Student: One tryptophan on this target, a bacterial Fe-S oxidoreductase, is surrounded by side chains from a 72-residue minibinder. How do the two proteins meet?

Target: MADSRPGPLHAVGAAIGALGRSASGPALRALTAPPVARAGHRFATRAARLWGRLLGGEEQQVGELTVISGLPTWAFGRGGTTIGATFLTRSALSPEILEHEDVHRRQWERYGLWFIPMYLAAGQDGLRNRFEIEADLVKGGYLPKPARRPGGRAAERAGGRPGEPPA

Starting binder: MSKREKLKLIAFAFYLFGNPEMGEAFFKLADDPNFSLEKVREFFEKYAPEKFGVTKEDFEKFEKLLKLIEGE

Predicted structure:
């Protein structure tokens, strides 16, 4: 067997993924206490800004989001990725997308760095991921806009169904 | 920091910022016993366009990552 022992950073990434798959444990609740979450949120925000600047993105402020656009598509996930208060994208700048991403900013504020494993544990299917449901699946581009018919129950629930918060 | 260690840091950044498949590829390149920056460039030129949608415009941005690895 070839020796492919991962280094410390890869091991940390894998451990975070494994921890996220067991989400909701009592230890994870302690690790998401407000001071820890706040520190993680600030670190994530700054790290993502550095990443975006390194890759030549253009930075602008939209509400409470720091938006870095013009990035290569391989520098972020699925159309754009919010890390802390920093949104990394190439060109996904519509108001609906930014409203969706602002929910993710608030999730980062609530959970800090542990949002990463919690998000992964909620699954890769965005239609069933509670954090994407909370951020509005239509605004995020996971579902088409509902038809504009009077009396439609979906139209009366235009805010969507948010995902449940973690335990 | 060695070139291998710098590549691992960049690989971790890909995990953090939402591209774990690119991160895993970079970790595998960094852990290759025959590590070389030529293999990293070959990966980006040969595999990344189809798998990750890399364009010619993106090559300038990739060059910044290579400069970080080379010691800039």
């Amino acid at each position: 067997m070839a020796d492919s022992r991962p280094g410390p950073l890869h091991a940390v990434g894998a451990a975070i993924g494994a921890l996220g798959r067991s989400a909701s444990g009592p230890a994870l609740r302690a690790l998401t206490a407000p001071p820890v979450a706040r520190a993680g949120h600030r670190f994530a925000t700054r790290a993502a800004r550095l990443w975006g600047r390194l890759l030549g993105g253009e930075e602008q402020q939209v509400g409470e989001l720091t938006v870095i656009s013009g990035l290569p598509t391989w520098a972020f996930g699925r159309g754009g990725t919010t890390i802390g208060a920093t949104f990394l994208t190439r060109s996904a700048l519509s108001p609906e997308i930014l409203e969706h991403e602002d929910v993710h900013r608030r999730q980062w504020e609530r959970y800090g760095l542990w949002f990463i494993p919690m998000y992964l544990a909620a699954g890769q299917d965005g239609l069933r991921n509670r954090f994407e449901i909370e951020a509005d699946l239509v605004k995020g581009g996971y579902l088409p806009k509902p038809a504009r018919r009077p009396g439609g129950r979906a139209a009366e629930r235009a805010g969507g169904r948010p995902g449940e918060p973690p335990a | 920091m060695s070139k291998r260690e710098k590549l691992k840091l960049i690989a971790f950044a890909f995990y953090l910022f939402g591209n774990p498949e690119m991160g895993e590829a970079f970790f595998k390149l960094a852990d290759d016993p025959n590590f070389s920056l030529e293999k990293v460039r070959e990966f980006f030129e040969k595999y990344a366009p189809e798998k990750f949608g890399v364009t010619k415009e993106d090559f300038e941005k990739f060059e910044k990552l290579l400069k970080l690895i080379e010691g800039e």

Tutor: All structures and binding effects here are computed, with nothing measured. That residue is the target's Trp74, enclosed by binder Phe14, Met22, Phe44, Val54, Asp58, Phe62 and Leu65. Binder Phe17 lies against a hydrophobic patch of target Ala47, Ala48, Trp51, Ile83 and Leu88, while binder Tyr15 and Phe27 meet the target helix carrying Leu9 and His10. Each variant mutates the best design so far, and only improvements carry forward.

Student: How would binding shift if the binder took on Phe14Met/Phe17Leu/Asp58Leu?

Tutor: It would likely weaken sharply. No reliable pose emerges. The variant removes aromatic rings from target Trp51 and Trp74, along with the carboxylate that forms a salt bridge to target Arg90. Any of these losses could matter.

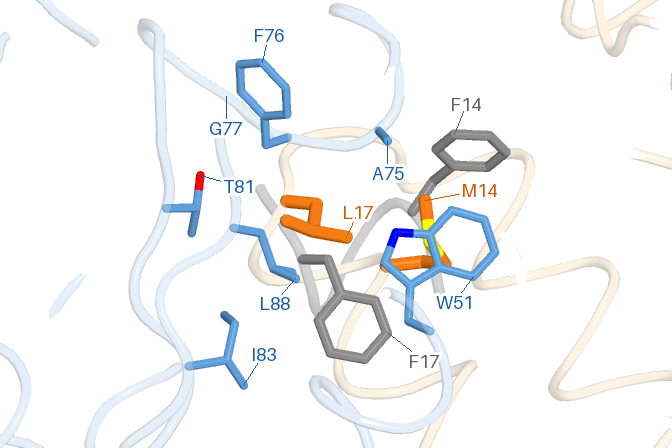
Phe17Leu and Phe14Met near target Trp51, Ile83 and Leu88, with old side chains gray, new ones orange and target residues blue. Here and below, any dashes link polar atoms that lie close in one sampled model; the text goes by what most predictions agree on, which may be fewer bonds.

Student: Is Leu9Phe/Phe62Leu predicted to bind more strongly?

Tutor: No, it appears to bind more weakly, and its placement is uncertain. Binder Leu9 originally touches the target's own Leu9, and binder Phe62 rests against target Trp74. Extra bulk at the first contact or a missing ring at the second may spoil the fit.

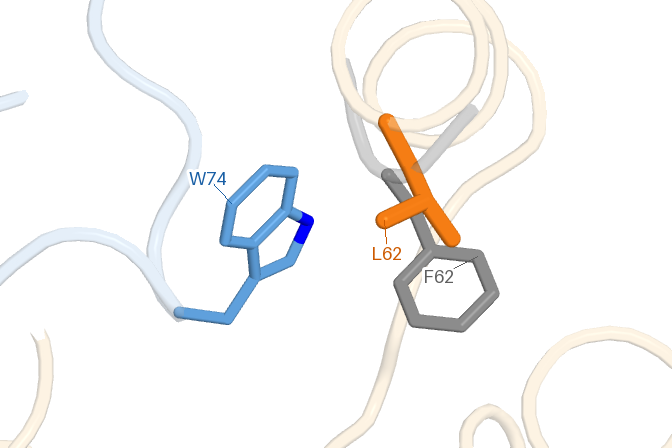
Phe62Leu beside target Trp74.

Student: Is Leu16Pro/Phe27Ser likely to gain or lose affinity?

Tutor: Likely to lose it, with no dependable bound structure. Binder Leu16 only grazes the target, but proline could distort the first helix. Serine also gives up the ring that covers target Leu9 and His10.

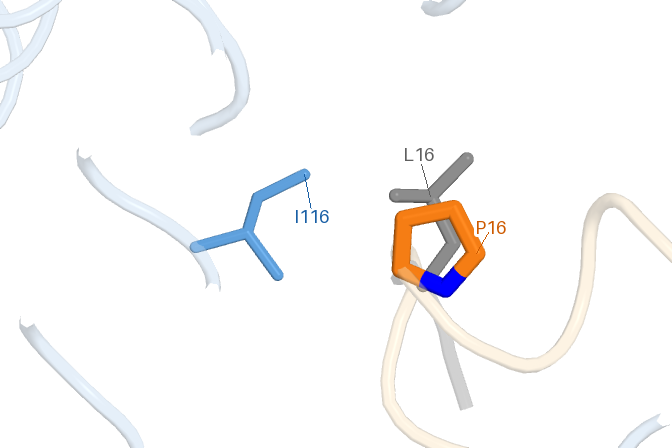
Leu16Pro with target Ile116.

Student: How does Phe14Leu/Glu21Asp fare against the best design so far?

Tutor: It is predicted to fare better, so both mutations stay. Binder Leu14 keeps the contacts with target Trp51 and Trp74 and adds Ala75. Binder Asp21 hydrogen-bonds to target His10, where the longer glutamate has no steady partner. The pose also shifts, pairing the backbones of binder Gly18 and target Gly77 while losing some packing on target Leu55. Neither mutation can take sole credit.

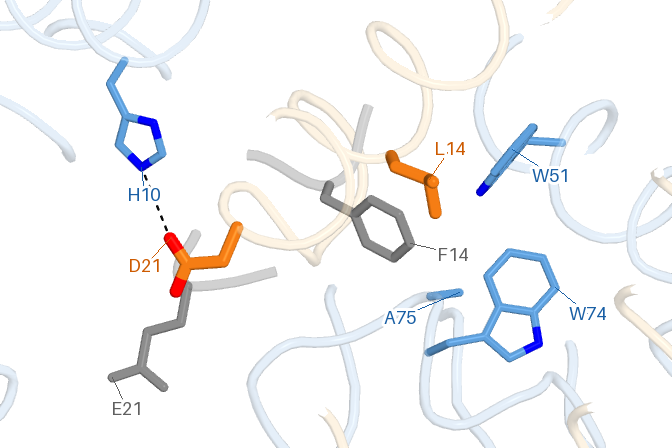
Phe14Leu and Glu21Asp with target His10, Trp51, Trp74 and Ala75.

Student: What would Leu29Phe/Lys61Glu do to binding?

Tutor: It would probably weaken it greatly, and no convincing pose is found. Binder Leu29 has no steady target contact, but Lys61 lies against target Pro72 and hydrogen-bonds to the Gly70 backbone. Glutamate cannot donate that bond and reverses the charge, which may explain the loss.

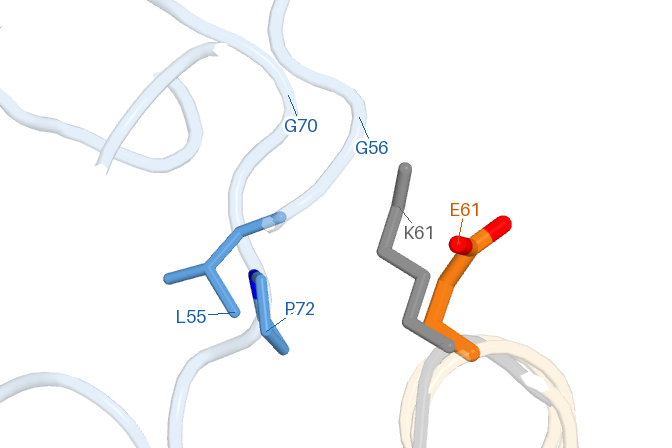
Lys61Glu, laid onto the earlier design's pose, near target Leu55, Gly70 and Pro72.

Student: Is Phe62Tyr/Leu65Tyr expected to bind more tightly?

Tutor: No, the prediction is far weaker binding, without a trustworthy pose. Both original side chains press on target Trp74. Two new hydroxyls and a larger residue at binder position 65 may be hard to accommodate in that nonpolar cluster.

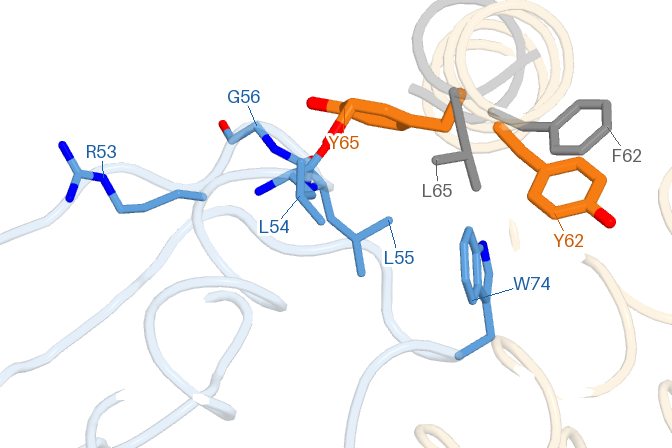
Phe62Tyr and Leu65Tyr near target Leu54, Leu55 and Trp74.

Student: Assess whether Leu14Arg/Phe44Tyr gains or loses affinity.

Tutor: It is likely to lose a great deal, and its new contacts are unresolved. Binder Leu14 sits against target Trp51, Trp74 and Ala75, where burying arginine's charge would plausibly be costly. Phe44Tyr also adds a polar group to a ring touching target Trp74.

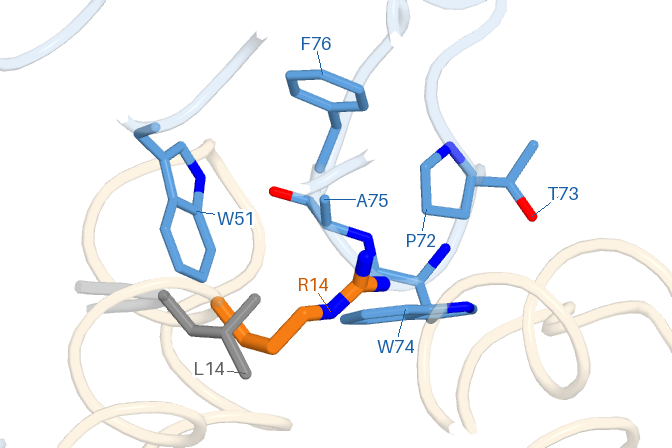
Leu14Arg, laid onto the earlier design's pose, among target Trp51, Trp74 and Ala75.

Student: How does Tyr15Phe/Met22Leu compare with the best design so far?

Tutor: It fares better in the prediction, and both mutations carry forward. Binder Phe15 still covers target Leu9 and His10, despite losing tyrosine's hydrogen bond to the Leu9 backbone. Binder Leu22 takes over methionine's contact with target Trp74, and binder Phe52 now reaches target Thr73 and Trp74. Nonpolar packing seems sufficient at both mutated positions, though their contributions cannot be separated.

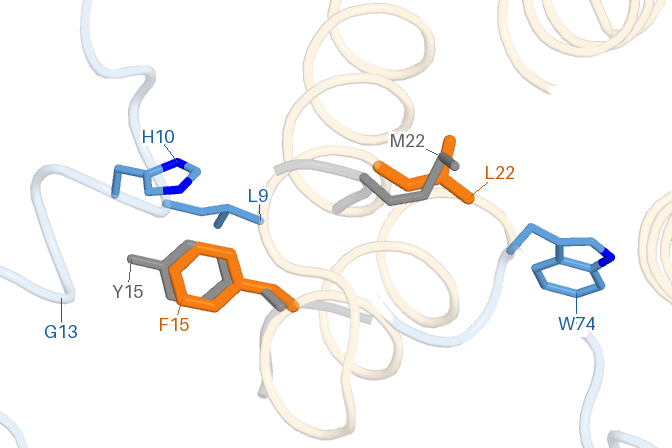
Tyr15Phe and Met22Leu with target Leu9, His10 and Trp74.

Student: How would binding shift with Leu16Ala/Glu24Asp/Pro49Ser?

Tutor: It would probably strengthen, and this becomes the best design so far. Binder Asp24 keeps glutamate's hydrogen bonds to target His10 and the backbone of Leu9 and His10, and adds one to the Gly7 backbone. A short carboxylate plausibly suits this helix start, where backbone NH groups are exposed. Binder Ala16 still only brushes target Ile83, and binder Ser49 has no steady contact, but either could help indirectly.

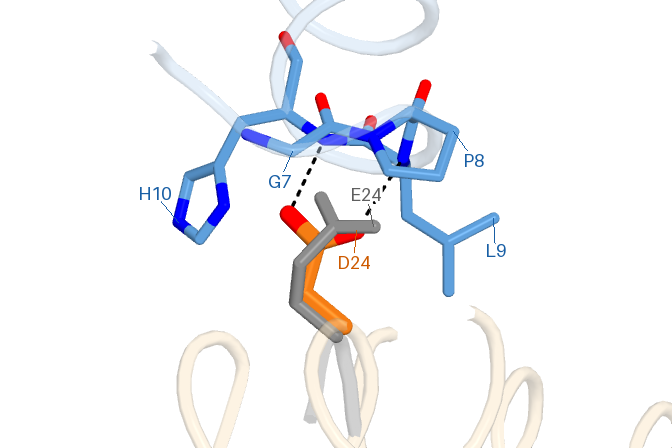
Glu24Asp beside target Gly7, Pro8, Leu9 and His10.

Student: Is Phe12Leu/Ala16Ile/Leu68Ile predicted to bind more strongly?

Tutor: No, it appears comparable, so it is not kept. Before and after, binder positions 12 and 16 just skim target Leu9 and Ile83, respectively, and binder position 68 contacts target Leu54. These nonpolar swaps at the margins seem tolerated.

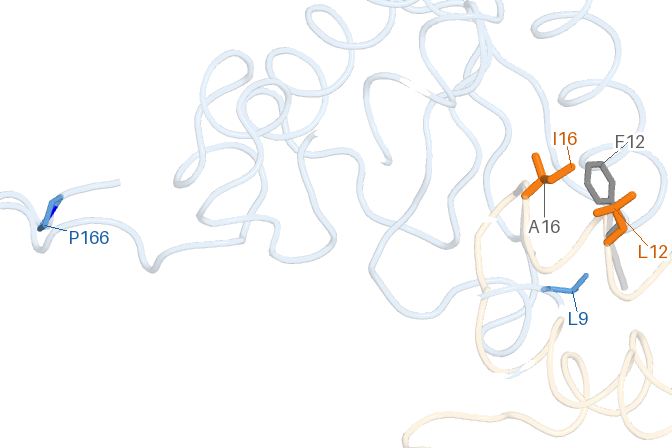
Ala16Ile and Phe12Leu with target Leu9 and Pro166.

Student: Would Phe15Tyr/Phe44Met gain or lose affinity?

Tutor: It would likely lose heavily. Binder Tyr15 touches target Leu9 but no longer His10, while binder Met44 still meets target Trp74. The pose moves, breaking the bonds from binder Asp21 to target His10 and from binder Asn19 to target Ala75. Earlier designs accommodate Tyr15, so the lost ring at position 44 may contribute.

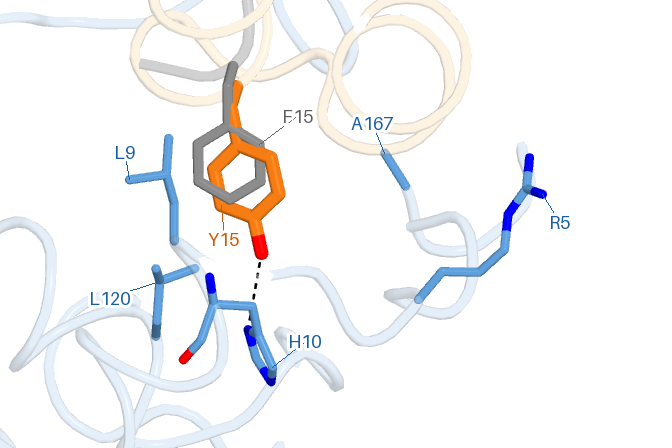
Phe15Tyr near target Arg5, Leu9 and His10.

Student: How does Ala11Lys/Phe27Trp fare?

Tutor: Far worse, by prediction. Binder Lys11, like alanine, hardly reaches target Leu9. Binder Trp27 spreads beyond target Pro8 and Leu9 onto Pro6 and Gly7, but binder Phe15 loses target His10, and the backbone bond to target Gly77 disappears. A broader local contact may come at the expense of the fit elsewhere.

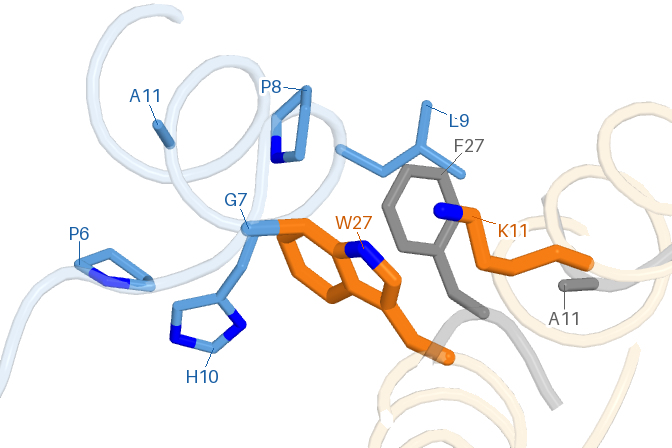
Phe27Trp and Ala11Lys beside target Pro6 through Ala11, with the old binder laid onto the new pose.

Student: How would binding respond to Lys61Leu/Leu65Gly?

Tutor: It would likely weaken severely, and the binder cannot be placed with confidence. Leucine cannot make lysine's hydrogen bond to target Gly70. Glycine removes the side chain touching target Leu54 and Trp74, and may loosen the binder's fourth helix.

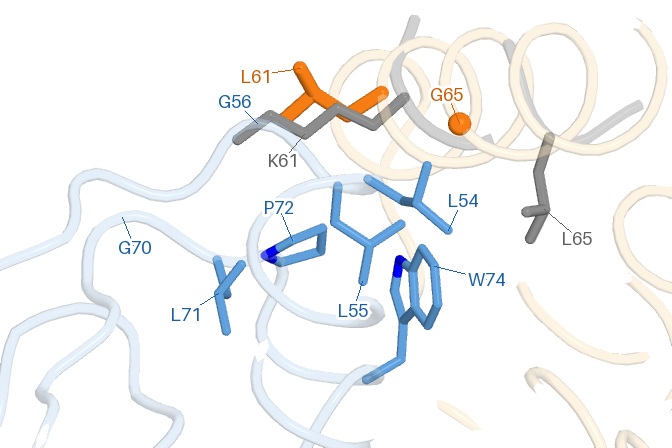
Lys61Leu and Leu65Gly near target Leu54, Gly70, Pro72 and Trp74.

Student: Is stronger binding predicted for Gly18Gln/Phe62Leu?

Tutor: No, it appears much weaker. In a shifted pose, binder Gln18 touches target Gly77 and Thr81 but lacks glycine's backbone bond to Gly77, perhaps because the loop needs glycine's flexibility. Binder Leu62 scarcely reaches target Trp74, which phenylalanine packs against.

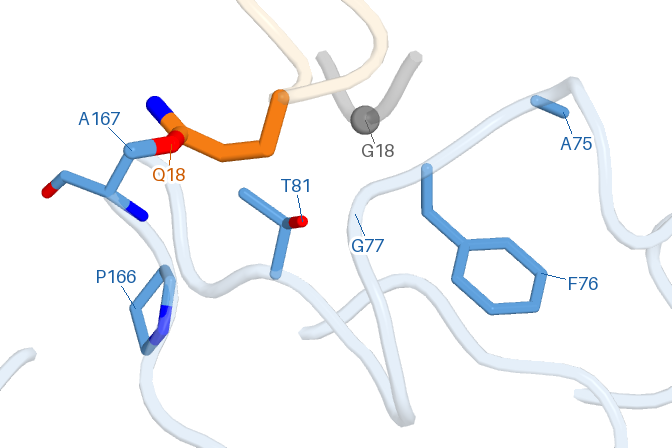
Gly18Gln near target Ala75, Phe76, Gly77 and Thr81.

Student: Is affinity likely to rise or fall with Phe17Ser/Pro20Asp/Asp24Ser?

Tutor: Likely to fall. Binder Ser17 makes hydrogen bonds to target Trp51, Gly77 and Thr81, but gives up the ring's hydrophobic packing. Binder Asp20 brings a negative charge near target Glu164, whereas proline merely grazes target His10. Binder Ser24 keeps a bond to that histidine but loses those to the target backbone. Each change could cost something.

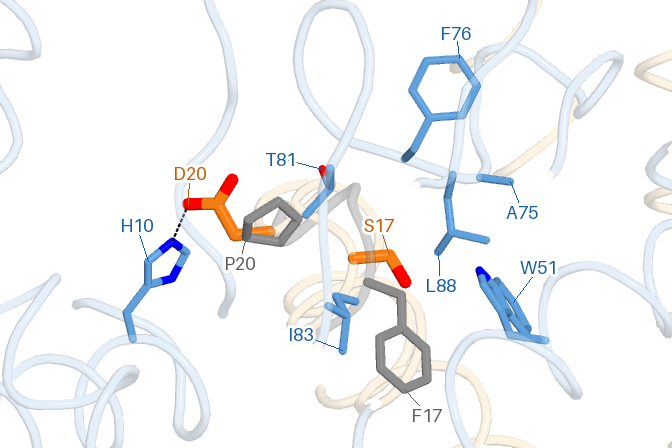
Phe17Ser and Pro20Asp with target His10, Trp51, Ile83 and Leu88.

Student: How does Asp21Glu/Gly23Ser fare beside the best design so far?

Tutor: It is predicted to fare worse. Binder Glu21 touches target Met1 instead of bonding to His10, while binder position 23 stays at the fringe of target Leu9. Glutamate also misses that bond in the starting design, suggesting that aspartate's length suits it better.

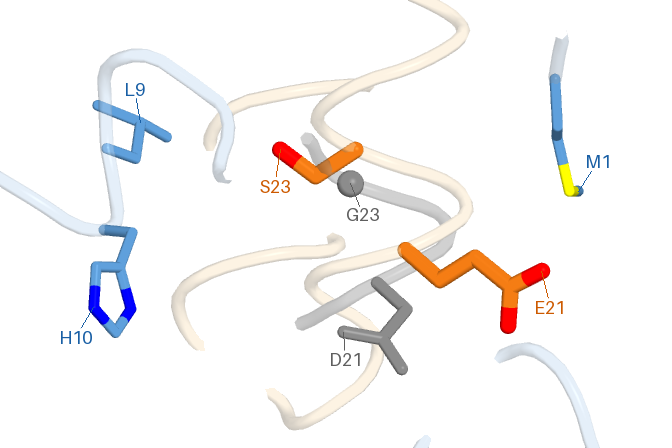
Asp21Glu and Gly23Ser with target Met1, Leu9 and His10.

Student: What shift in binding would Phe15Leu/Phe17Ala/Phe44Ser bring?

Tutor: Probably a large weakening. Binder Leu15 holds target Leu9 but loses His10, binder Ala17 trades the hydrophobic patch for backbone hydrogen bonds, and binder Ser44 lets go of target Trp74. Removing rings from three parts of the interface presumably sacrifices too much packing.

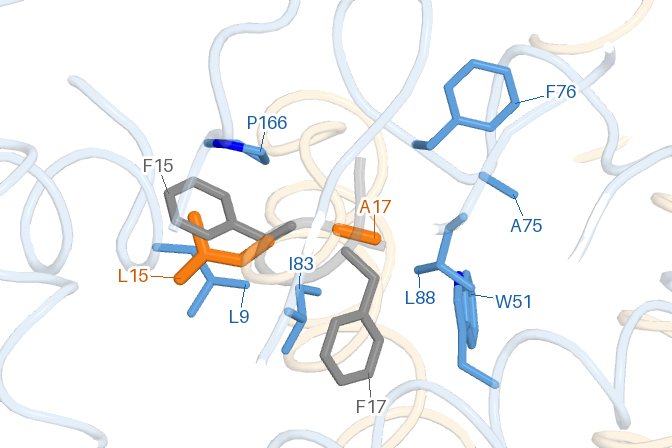
Phe17Ala and Phe15Leu with target Leu9, Trp51, Ile83 and Leu88.

Student: Is Leu14Ile/Ala16Leu predicted to bind more strongly?

Tutor: No, it appears weaker. The mutated positions keep the same partners, so their contacts do not explain it. Nearby, binder Asn19 loses target Ala75 and Phe76, and binder Leu22 loses target Trp74. Isoleucine's branching near the backbone might disturb its neighbors, but the return of Leu16 could also matter.

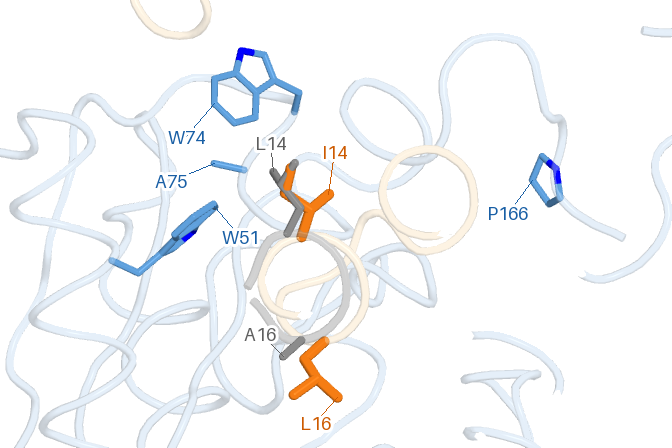
Leu14Ile and Ala16Leu near target Trp51, Trp74 and Ala75.

Student: Which design is best overall?

Tutor: The one carrying Phe14Leu/Tyr15Phe/Leu16Ala/Glu21Asp/Met22Leu/Glu24Asp/Pro49Ser. It is predicted to bind far better than the starting design, with a confidently modelled interface.

Final binder: MSKREKLKLIAFALFAFGNPDLGDAFFKLADDPNFSLEKVREFFEKYASEKFGVTKEDFEKFEKLLKLIEGE

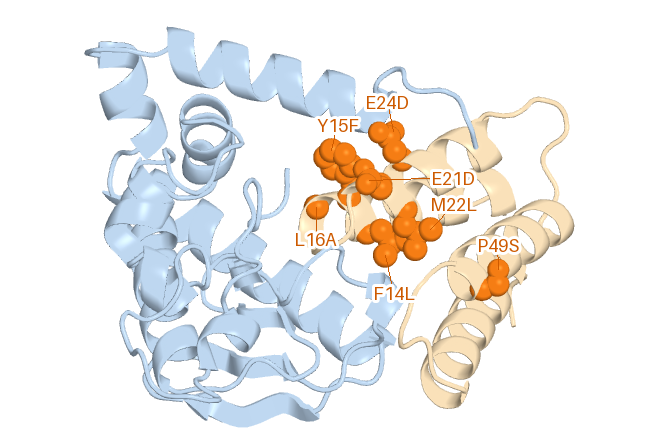
The whole final complex, with the target pale blue, the binder pale orange and side chains that differ from the start as orange spheres.

Student: What does this target want from a binder?

Tutor: The predictions favor a nonpolar enclosure for target Trp74, with binder leucines at 14, 22 and 65 and phenylalanines at 44 and 62. They also favor binder Phe17 on the patch around target Trp51, and binder Phe15 and Phe27 around target Leu9.

The preferred polar contacts come from short aspartates at binder positions 21 and 24, which engage target His10 and, for Asp24, the adjacent backbone. Binder Gly18 and Asn19 pair with the target backbone, binder Asp58 with target Arg90, and binder Lys61 with target Gly70.

Because mutations come in groups, these individual preferences are inferences. Taken together, the predictions argue against adding charge or hydroxyls to the nonpolar enclosure, stripping the rings from binder positions 17, 44 and 62, replacing Gly18 or Lys61, and introducing proline or glycine into the helices that face the target.